# Nanobody substitutions against a Roadblock/LAMTOR2 domain protein

The target is a Roadblock/LAMTOR2 domain-containing protein from Euryarchaeota.

Target sequence: MIIEKVLHKLKEENDGVLGSSVIEKGGFMVAMDAPPELNIEKSSVMAAEVFNRLVRNVESTKVGAIDYIMMEGSKGDMLVVDVGNVYLFVRTKKNATIAKIMEDAKEIGKKIEALI

Starting nanobody, numbered sequentially: QVQLVESGGGLVQAGDSLRLSCAASGRTRRTYYMAWFRQAPGKEREFVAAISRISGSTYYADSVRGRFTISKDNAKNTVNLRMNSLKSEDTAIYYCAAGNVYRYFDGEIEFRVDYWGQGTQVTVSS

Folding the sequences together gives this model.
Amino acid sequence: MIIEKVLHKLKEENDGVLGSSVIEKGGFMVAMDAPPELNIEKSSVMAAEVFNRLVRNVESTKVGAIDYIMMEGSKGDMLVVDVGNVYLFVRTKKNATIAKIMEDAKEIGKKIEALI
Amino acid sequence: QVQLVESGGGLVQAGDSLRLSCAASGRTRRTYYMAWFRQAPGKEREFVAAISRISGSTYYADSVRGRFTISKDNAKNTVNLRMNSLKSEDTAIYYCAAGNVYRYFDGEIEFRVDYWGQGTQVTVSS
Repeated sequence: MIIEKVLHKLKEENDGVLGSSVIEKGGFMVAMDAPPELNIEKSSVMAAEVFNRLVRNVESTKVGAIDYIMMEGSKGDMLVVDVGNVYLFVRTKKNATIAKIMEDAKEIGKKIEALI
Repeated sequence: QVQLVESGGGLVQAGDSLRLSCAASGRTRRTYYMAWFRQAPGKEREFVAAISRISGSTYYADSVRGRFTISKDNAKNTVNLRMNSLKSEDTAIYYCAAGNVYRYFDGEIEFRVDYWGQGTQVTVSS
């Protein structure tokens, strides 16, 4: 599928990317590119729930739209990008080149938004 | 901007079926869920059903589950609500809505509305 090819490009162009997915804010998986052992489906749903809770909890702060969150773990990182109708979720190796991955994820997010 | 136009409302008898339709026009960049809400006289507007235009995933209020069916036609950019086994308590103004669905840890689902239609009256007589 086209969205899966766009996700695969993110991994091809970034050695630190383990996998990625596109998920509806309601929790339904749209597309993914990840090995089975990554269990990306479950982590994507959990990441969407985290983002949704964050947005709800910070509404009173008036900081505006939250574009992304980054979660740094002891064994790797997770990035969740709001791409309008869906979230783009990315799993990375520990100490990956996060700045480049973030830039590429934002660009991929724009392509995904245009496709859906 | 998104414009939503409902049709299909009317007067029917208890036990009858009715089909509502909602035509959407404009760009829905952040509103890929379509929904129906309803408002009975003297009551707050309440959620009825929603469908994702991306995945086709559906959600229903408990009061209509099993009786109402939401469906989409992406080619015509319409969303339909088929209402079977209508009861007098289904009497309300039915509003088409566009927005998004958000999932939370405890299984809560929230529909946030970005755009409302003008509404169509459904009256169910006994």

Every structure here is computed, and every verdict on binding comes from a prediction about the interface, not a measurement.

## 1. Y32I + V101A

In the starting nanobody, our initial reference, CDR1's Y32 contacts target N85 and I116, hydrogen-bonding to the latter's backbone. CDR3's V101 pairs backbones with target G26. Predicted binding is stronger, and this mutant becomes the reference. I32 lies against target E24 and N85, while A101 keeps the backbone bond. The tyrosine's hydrogen bond appears dispensable.

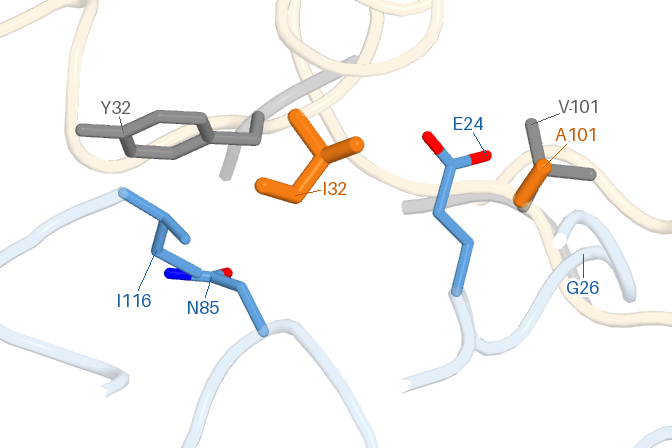
Y32I + V101A near target E24, G26, N85 and I116, with old side chains gray, new ones orange and target residues blue. Each close-up shows one of several predicted models, with close polar atoms joined by dashes; only those that persist from model to model count as bonds in the text.

## 2. S57W + Y104K

S57 in CDR2 touches target F28, and Y104 in CDR3 rests against target N52, R53 and R56. The predicted effect is negative. W57 still meets F28, but K104 finds no lasting partner. Lysine may be a poor substitute for a ring beside two positive arginines, though the tryptophan could also contribute.

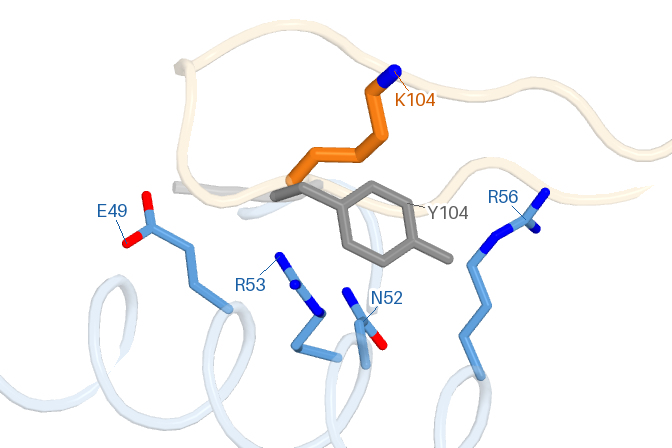
Y104K beside target E49, N52, R53 and R56.

## 3. S57K + F105A

S57 again starts beside target F28, while CDR3's F105 covers target E49 and V50. Predicted binding is essentially unchanged, and the reference stays. K57 keeps the F28 contact and A105 only grazes E49, suggesting that the phenylalanine adds little.

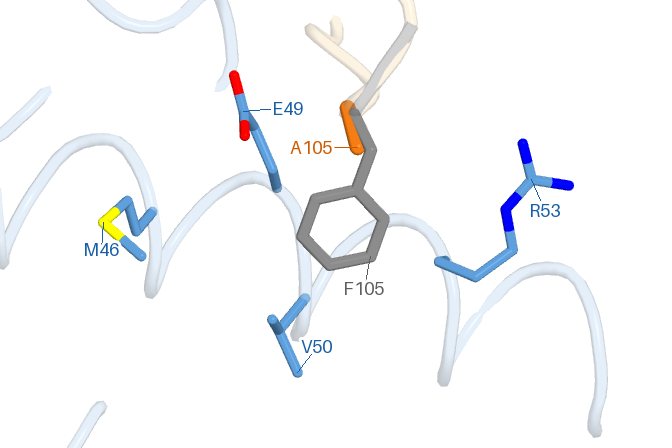
F105A near target M46, E49, V50 and R53.

## 4. R112L

CDR3's R112 forms a salt bridge with target E59 but also lies near the like-charged target R56. This substitution is predicted to destabilize the complex. Leucine makes no persistent contact, and binder N100 loses its hydrogen bond to the target N85 backbone. The arginine may help through its charge or by supporting the loop.

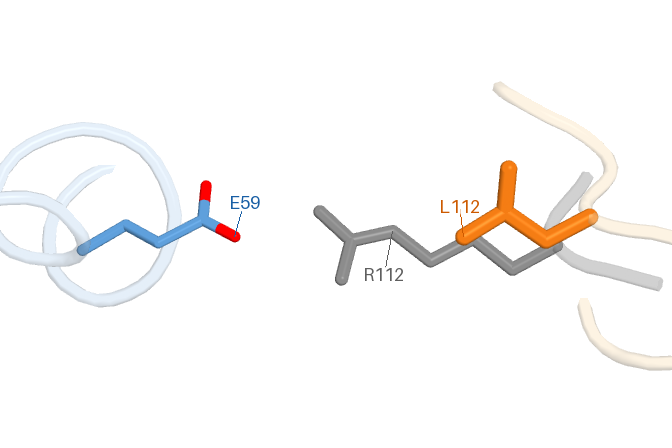
R112L and target E59.

## 5. Y59L + I109W

CDR2's Y59 lies against target F28 and hydrogen-bonds to the target G26 backbone, which CDR3's I109 just brushes. The predicted effect is positive, making this the new reference. L59 keeps a nonpolar contact with F28, W109 has no consistent partner, and binder N100's bond to target N85 disappears. These contacts do not explain the gain.

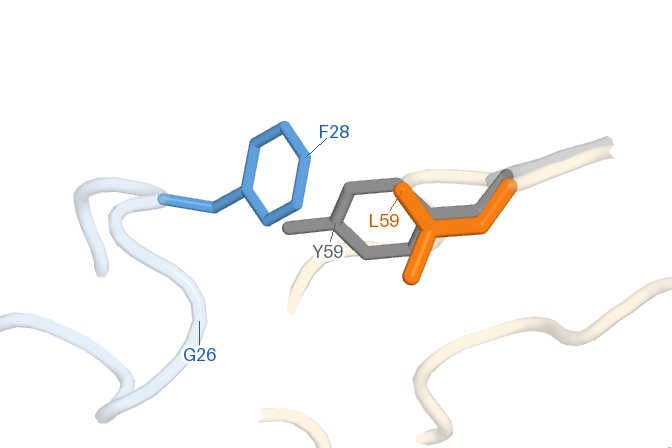
Y59L beside target G26 and F28.

## 6. R29Q + Y33D

In CDR1, R29 bonds through its backbone to target N85, and Y33 both leans on and hydrogen-bonds to target E24. Predicted binding is weaker. Q29 disengages, and D33 places a negative charge near E24. Replacing a hydrogen-bond donor with a repelling carboxylate is a plausible cause, although neither substitution is isolated.

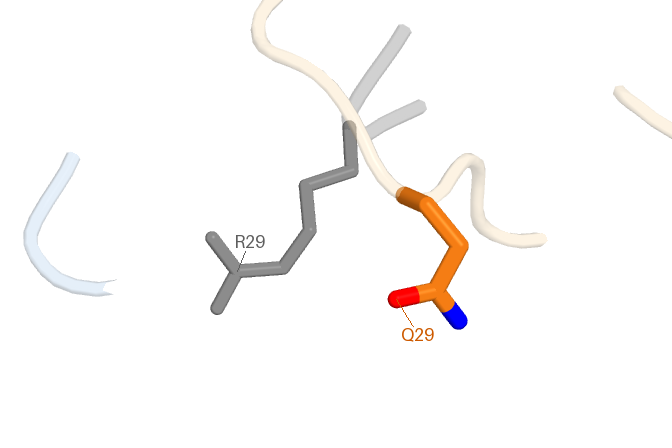
R29Q, with the old binder laid onto the new pose and no target residue close enough to draw.

## 7. Y102F + F105N

CDR3's Y102 sits against target K25 and N52, and F105 against target E49 and V50. The pair is predicted to destabilize the complex severely. The model cannot place the binder reliably, so there are no contacts to interpret. Since position 105 tolerated alanine, the lost tyrosine hydroxyl is a suspect, but asparagine cannot be excluded.

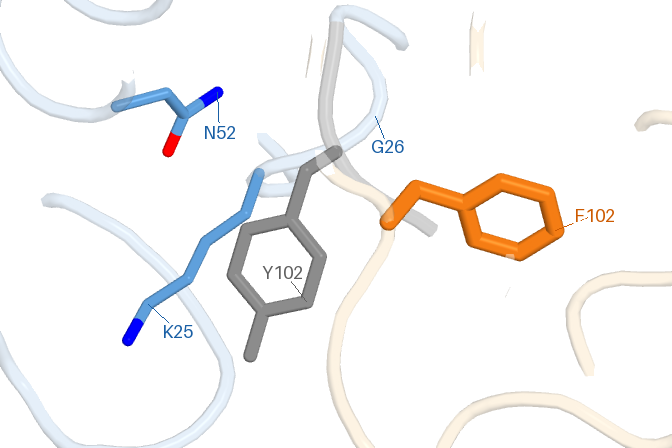
Y102F laid onto the earlier design's pose, near target K25, G26 and N52.

## 8. I54F

I54 in CDR2 touches the nonpolar target residues V30 and I116. With phenylalanine here, predicted binding is weaker. The ring additionally reaches target I3, V86 and I112, but binder R53 loses its hydrogen bond to the target I116 backbone. The extra bulk may displace its neighbor, so wider contact need not mean a better fit.

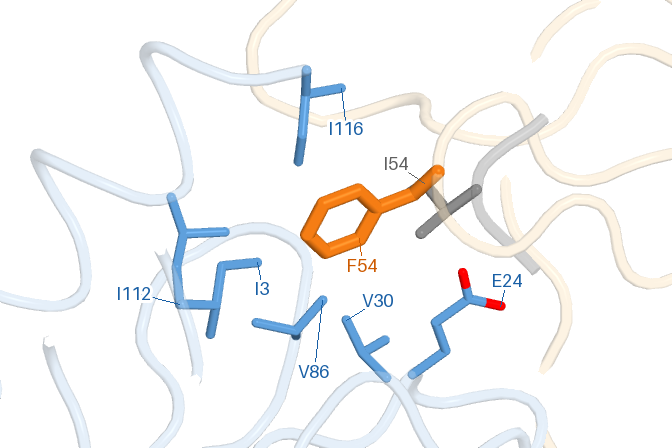
I54F among target I3, E24, V30, V86, I112 and I116.

## 9. Y102L + R103Q

Y102 contacts target K25 and N52. Next to it, R103 pairs backbones with target K25, forms a salt bridge with E49, and contacts G26, G27, V45 and N52. The predicted effect is strongly negative. The binder shifts, Q103 touches only N52, and L102 replaces A101 as the backbone partner of G26. This stretch probably anchors CDR3, with glutamine unable to match arginine's reach and charge.

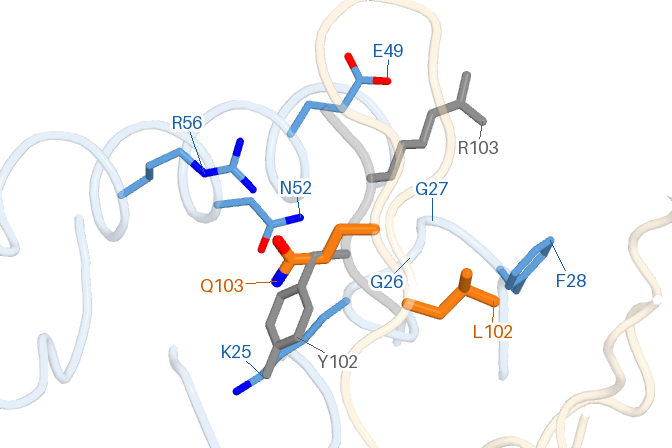
Y102L + R103Q near target K25, G26, E49 and N52.

## 10. A101V

A101 pairs backbones with target G26. Restoring the original valine is predicted to stabilize the complex, and the mutant becomes the reference. V101 keeps that bond and also nestles against G26, while binder N100 regains its bond to target N85. Valine probably fills the space beside the glycine better, which suggests that Y32I drove the first mutant's gain.

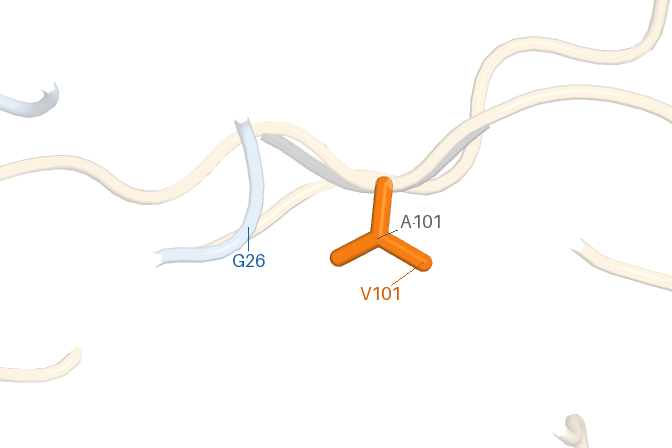
A101V beside target G26.

## 11. S55T + F105G

CDR2's S55 hydrogen-bonds to target E24 through backbone and side chain, and F105 contacts target E49, V50 and R53. Predicted binding is stronger, and both substitutions enter the reference. T55 keeps a hydroxyl bond to E24 and adds close contact with E24 and target V30. G105 only skims the surface, but binder Y104 gains a backbone bond to target R53. Threonine's methyl group, glycine's flexibility or both could be responsible.

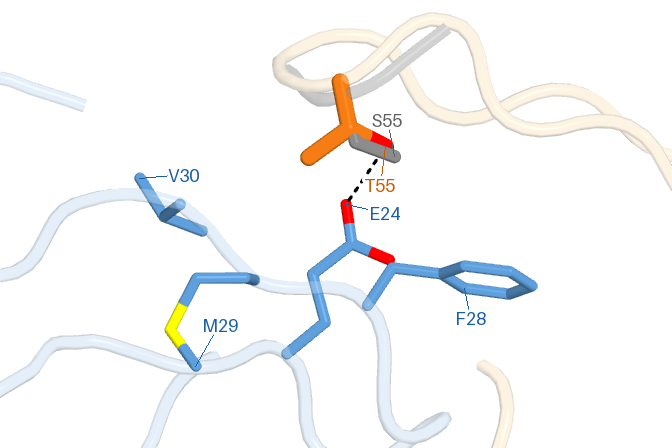
S55T near target E24, F28, M29 and V30.

## 12. Y102W + D106E

Y102 rests against target K25 and N52, and CDR3's D106 forms a salt bridge with target R53. The predicted effect is neutral, so neither substitution is kept. W102 preserves the contacts and reaches target V55, while E106 gives up the bridge. Tryptophan shares a ring and a hydrogen-bond donor with tyrosine, which may explain why it fares better than phenylalanine or leucine, though each came with another substitution.

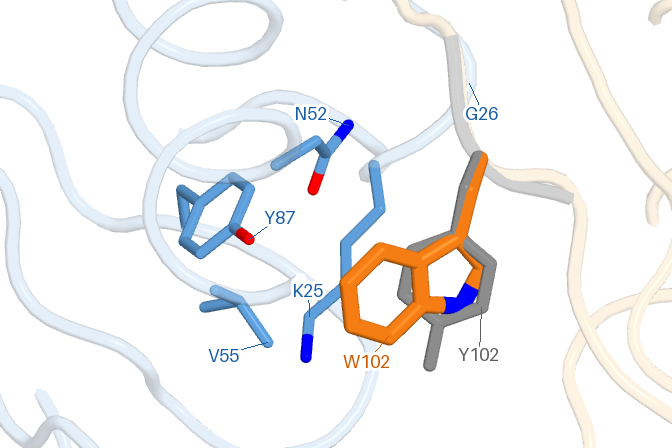
Y102W near target K25, G26, N52, V55 and Y87.

## 13. S52N

CDR2's S52 hydrogen-bonds to target E24. Predicted binding is much weaker with asparagine. N52 of the binder still bonds to E24, but nearby T55 loses its hold on both E24 and target V30. The larger side chain probably crowds a closely fitted group of hydroxyls.

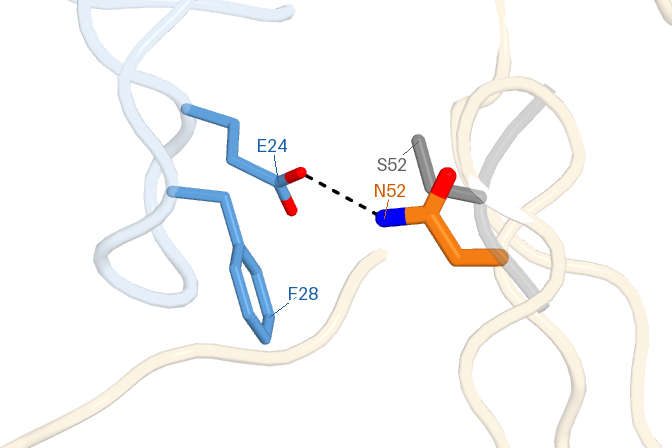
S52N beside target E24 and F28.

## 14. Y33H + R112L

Y33 touches and hydrogen-bonds to target E24, whereas binder R112 has no regular partner in this reference. Together the substitutions are predicted to destabilize the complex. H33 keeps the hydrogen bond but loses the close ring contact, L112 stays unengaged, and binder N100 again releases target N85. R112L was unfavorable alone, so histidine may not be to blame, and the arginine's role may be indirect.

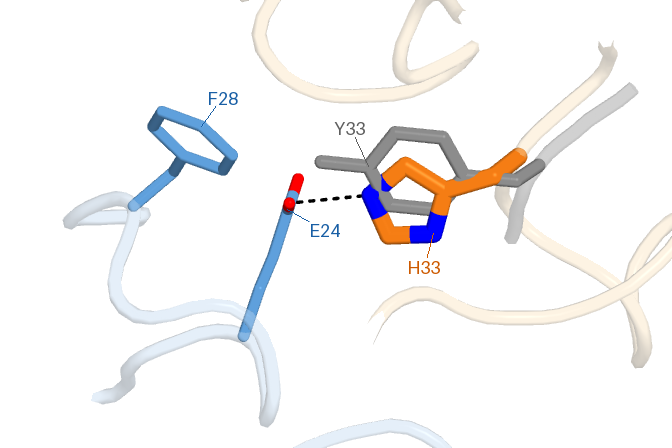
Y33H beside target E24 and F28.

## 15. R53H + G105Y

Binder R53 in CDR2 hydrogen-bonds to the target I116 backbone, while G105 lightly touches target E49 and R53. Predicted binding hardly moves, and the reference stands. H53 loses the bond, and Y105 settles against target R53. Either both changes matter little, or they offset each other.

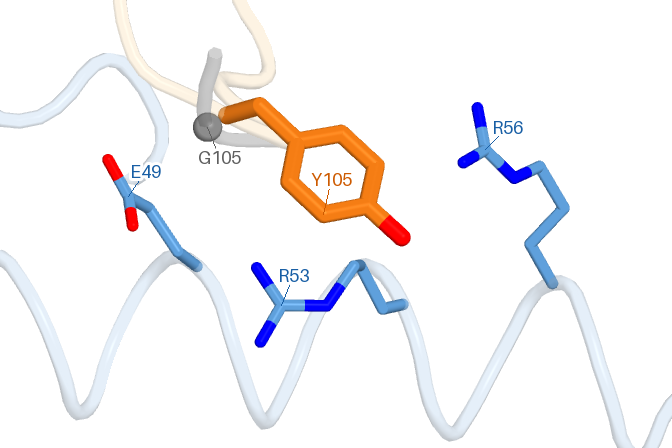
G105Y near target E49, R53 and R56.

## 16. I32S + W109I

I32 contacts target E24 and N85, and W109 has no consistent target partner. The pair is predicted to leave stability about the same and is not adopted. S32 retains only the N85 contact, and I109 is also unengaged. Neither position seems to need its larger side chain here.

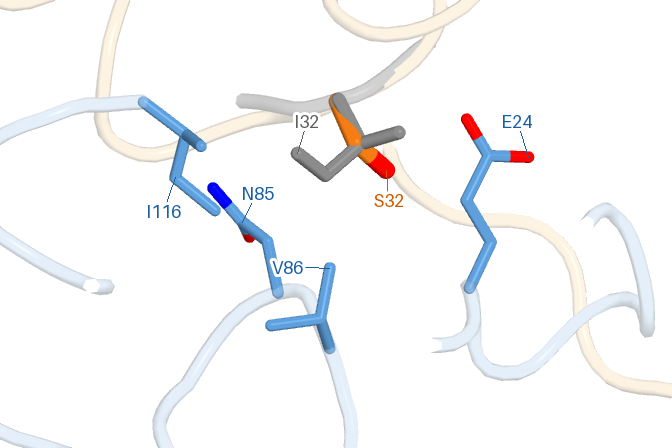
I32S near target E24, N85, V86 and I116.

## What the predictions favor

The best design is mutant 11, which carries Y32I + S55T + Y59L + F105G + I109W relative to the start. Its interface is modelled with confidence, and its predicted binding is far stronger than the starting nanobody's.

Final sequence: QVQLVESGGGLVQAGDSLRLSCAASGRTRRTIYMAWFRQAPGKEREFVAAISRITGSTLYADSVRGRFTISKDNAKNTVNLRMNSLKSEDTAIYYCAAGNVYRYGDGEWEFRVDYWGQGTQVTVSS

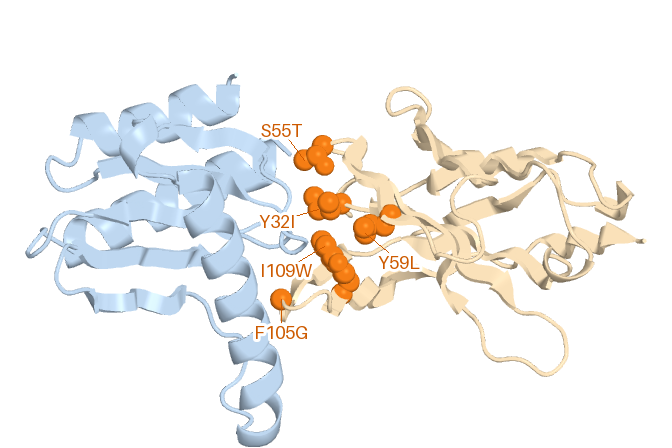
The final complex, with the target pale blue, the binder pale orange and side chains that differ from the start as orange spheres.

Around target E24, the predictions favor neutral hydroxyl donors: binder Y33, a small S52, and T55, which also meets target V30. Beside them, binder position 54 suits isoleucine better than a bulky ring.

CDR3 carries the other main patch. Binder V101 and R103 pair backbones with target G26 and K25, and R103 supplies a long, positive side chain for target E49. Position 102 appears to want an aromatic ring with a hydrogen-bond donor. Y104 lies against target R53 and R56, whose charges are met by binder D106 and E108. Binder R112 is worth keeping even without a direct contact, while positions 32, 105 and 109 look more permissive.

The predictions argue against enlarging binder positions 52 or 54, or putting leucine at 112. With less certainty, because the substitutions came in pairs, they also disfavor an acid facing target E24, a lysine facing the target's arginines, and replacing the Y102 and R103 pair with smaller, uncharged side chains.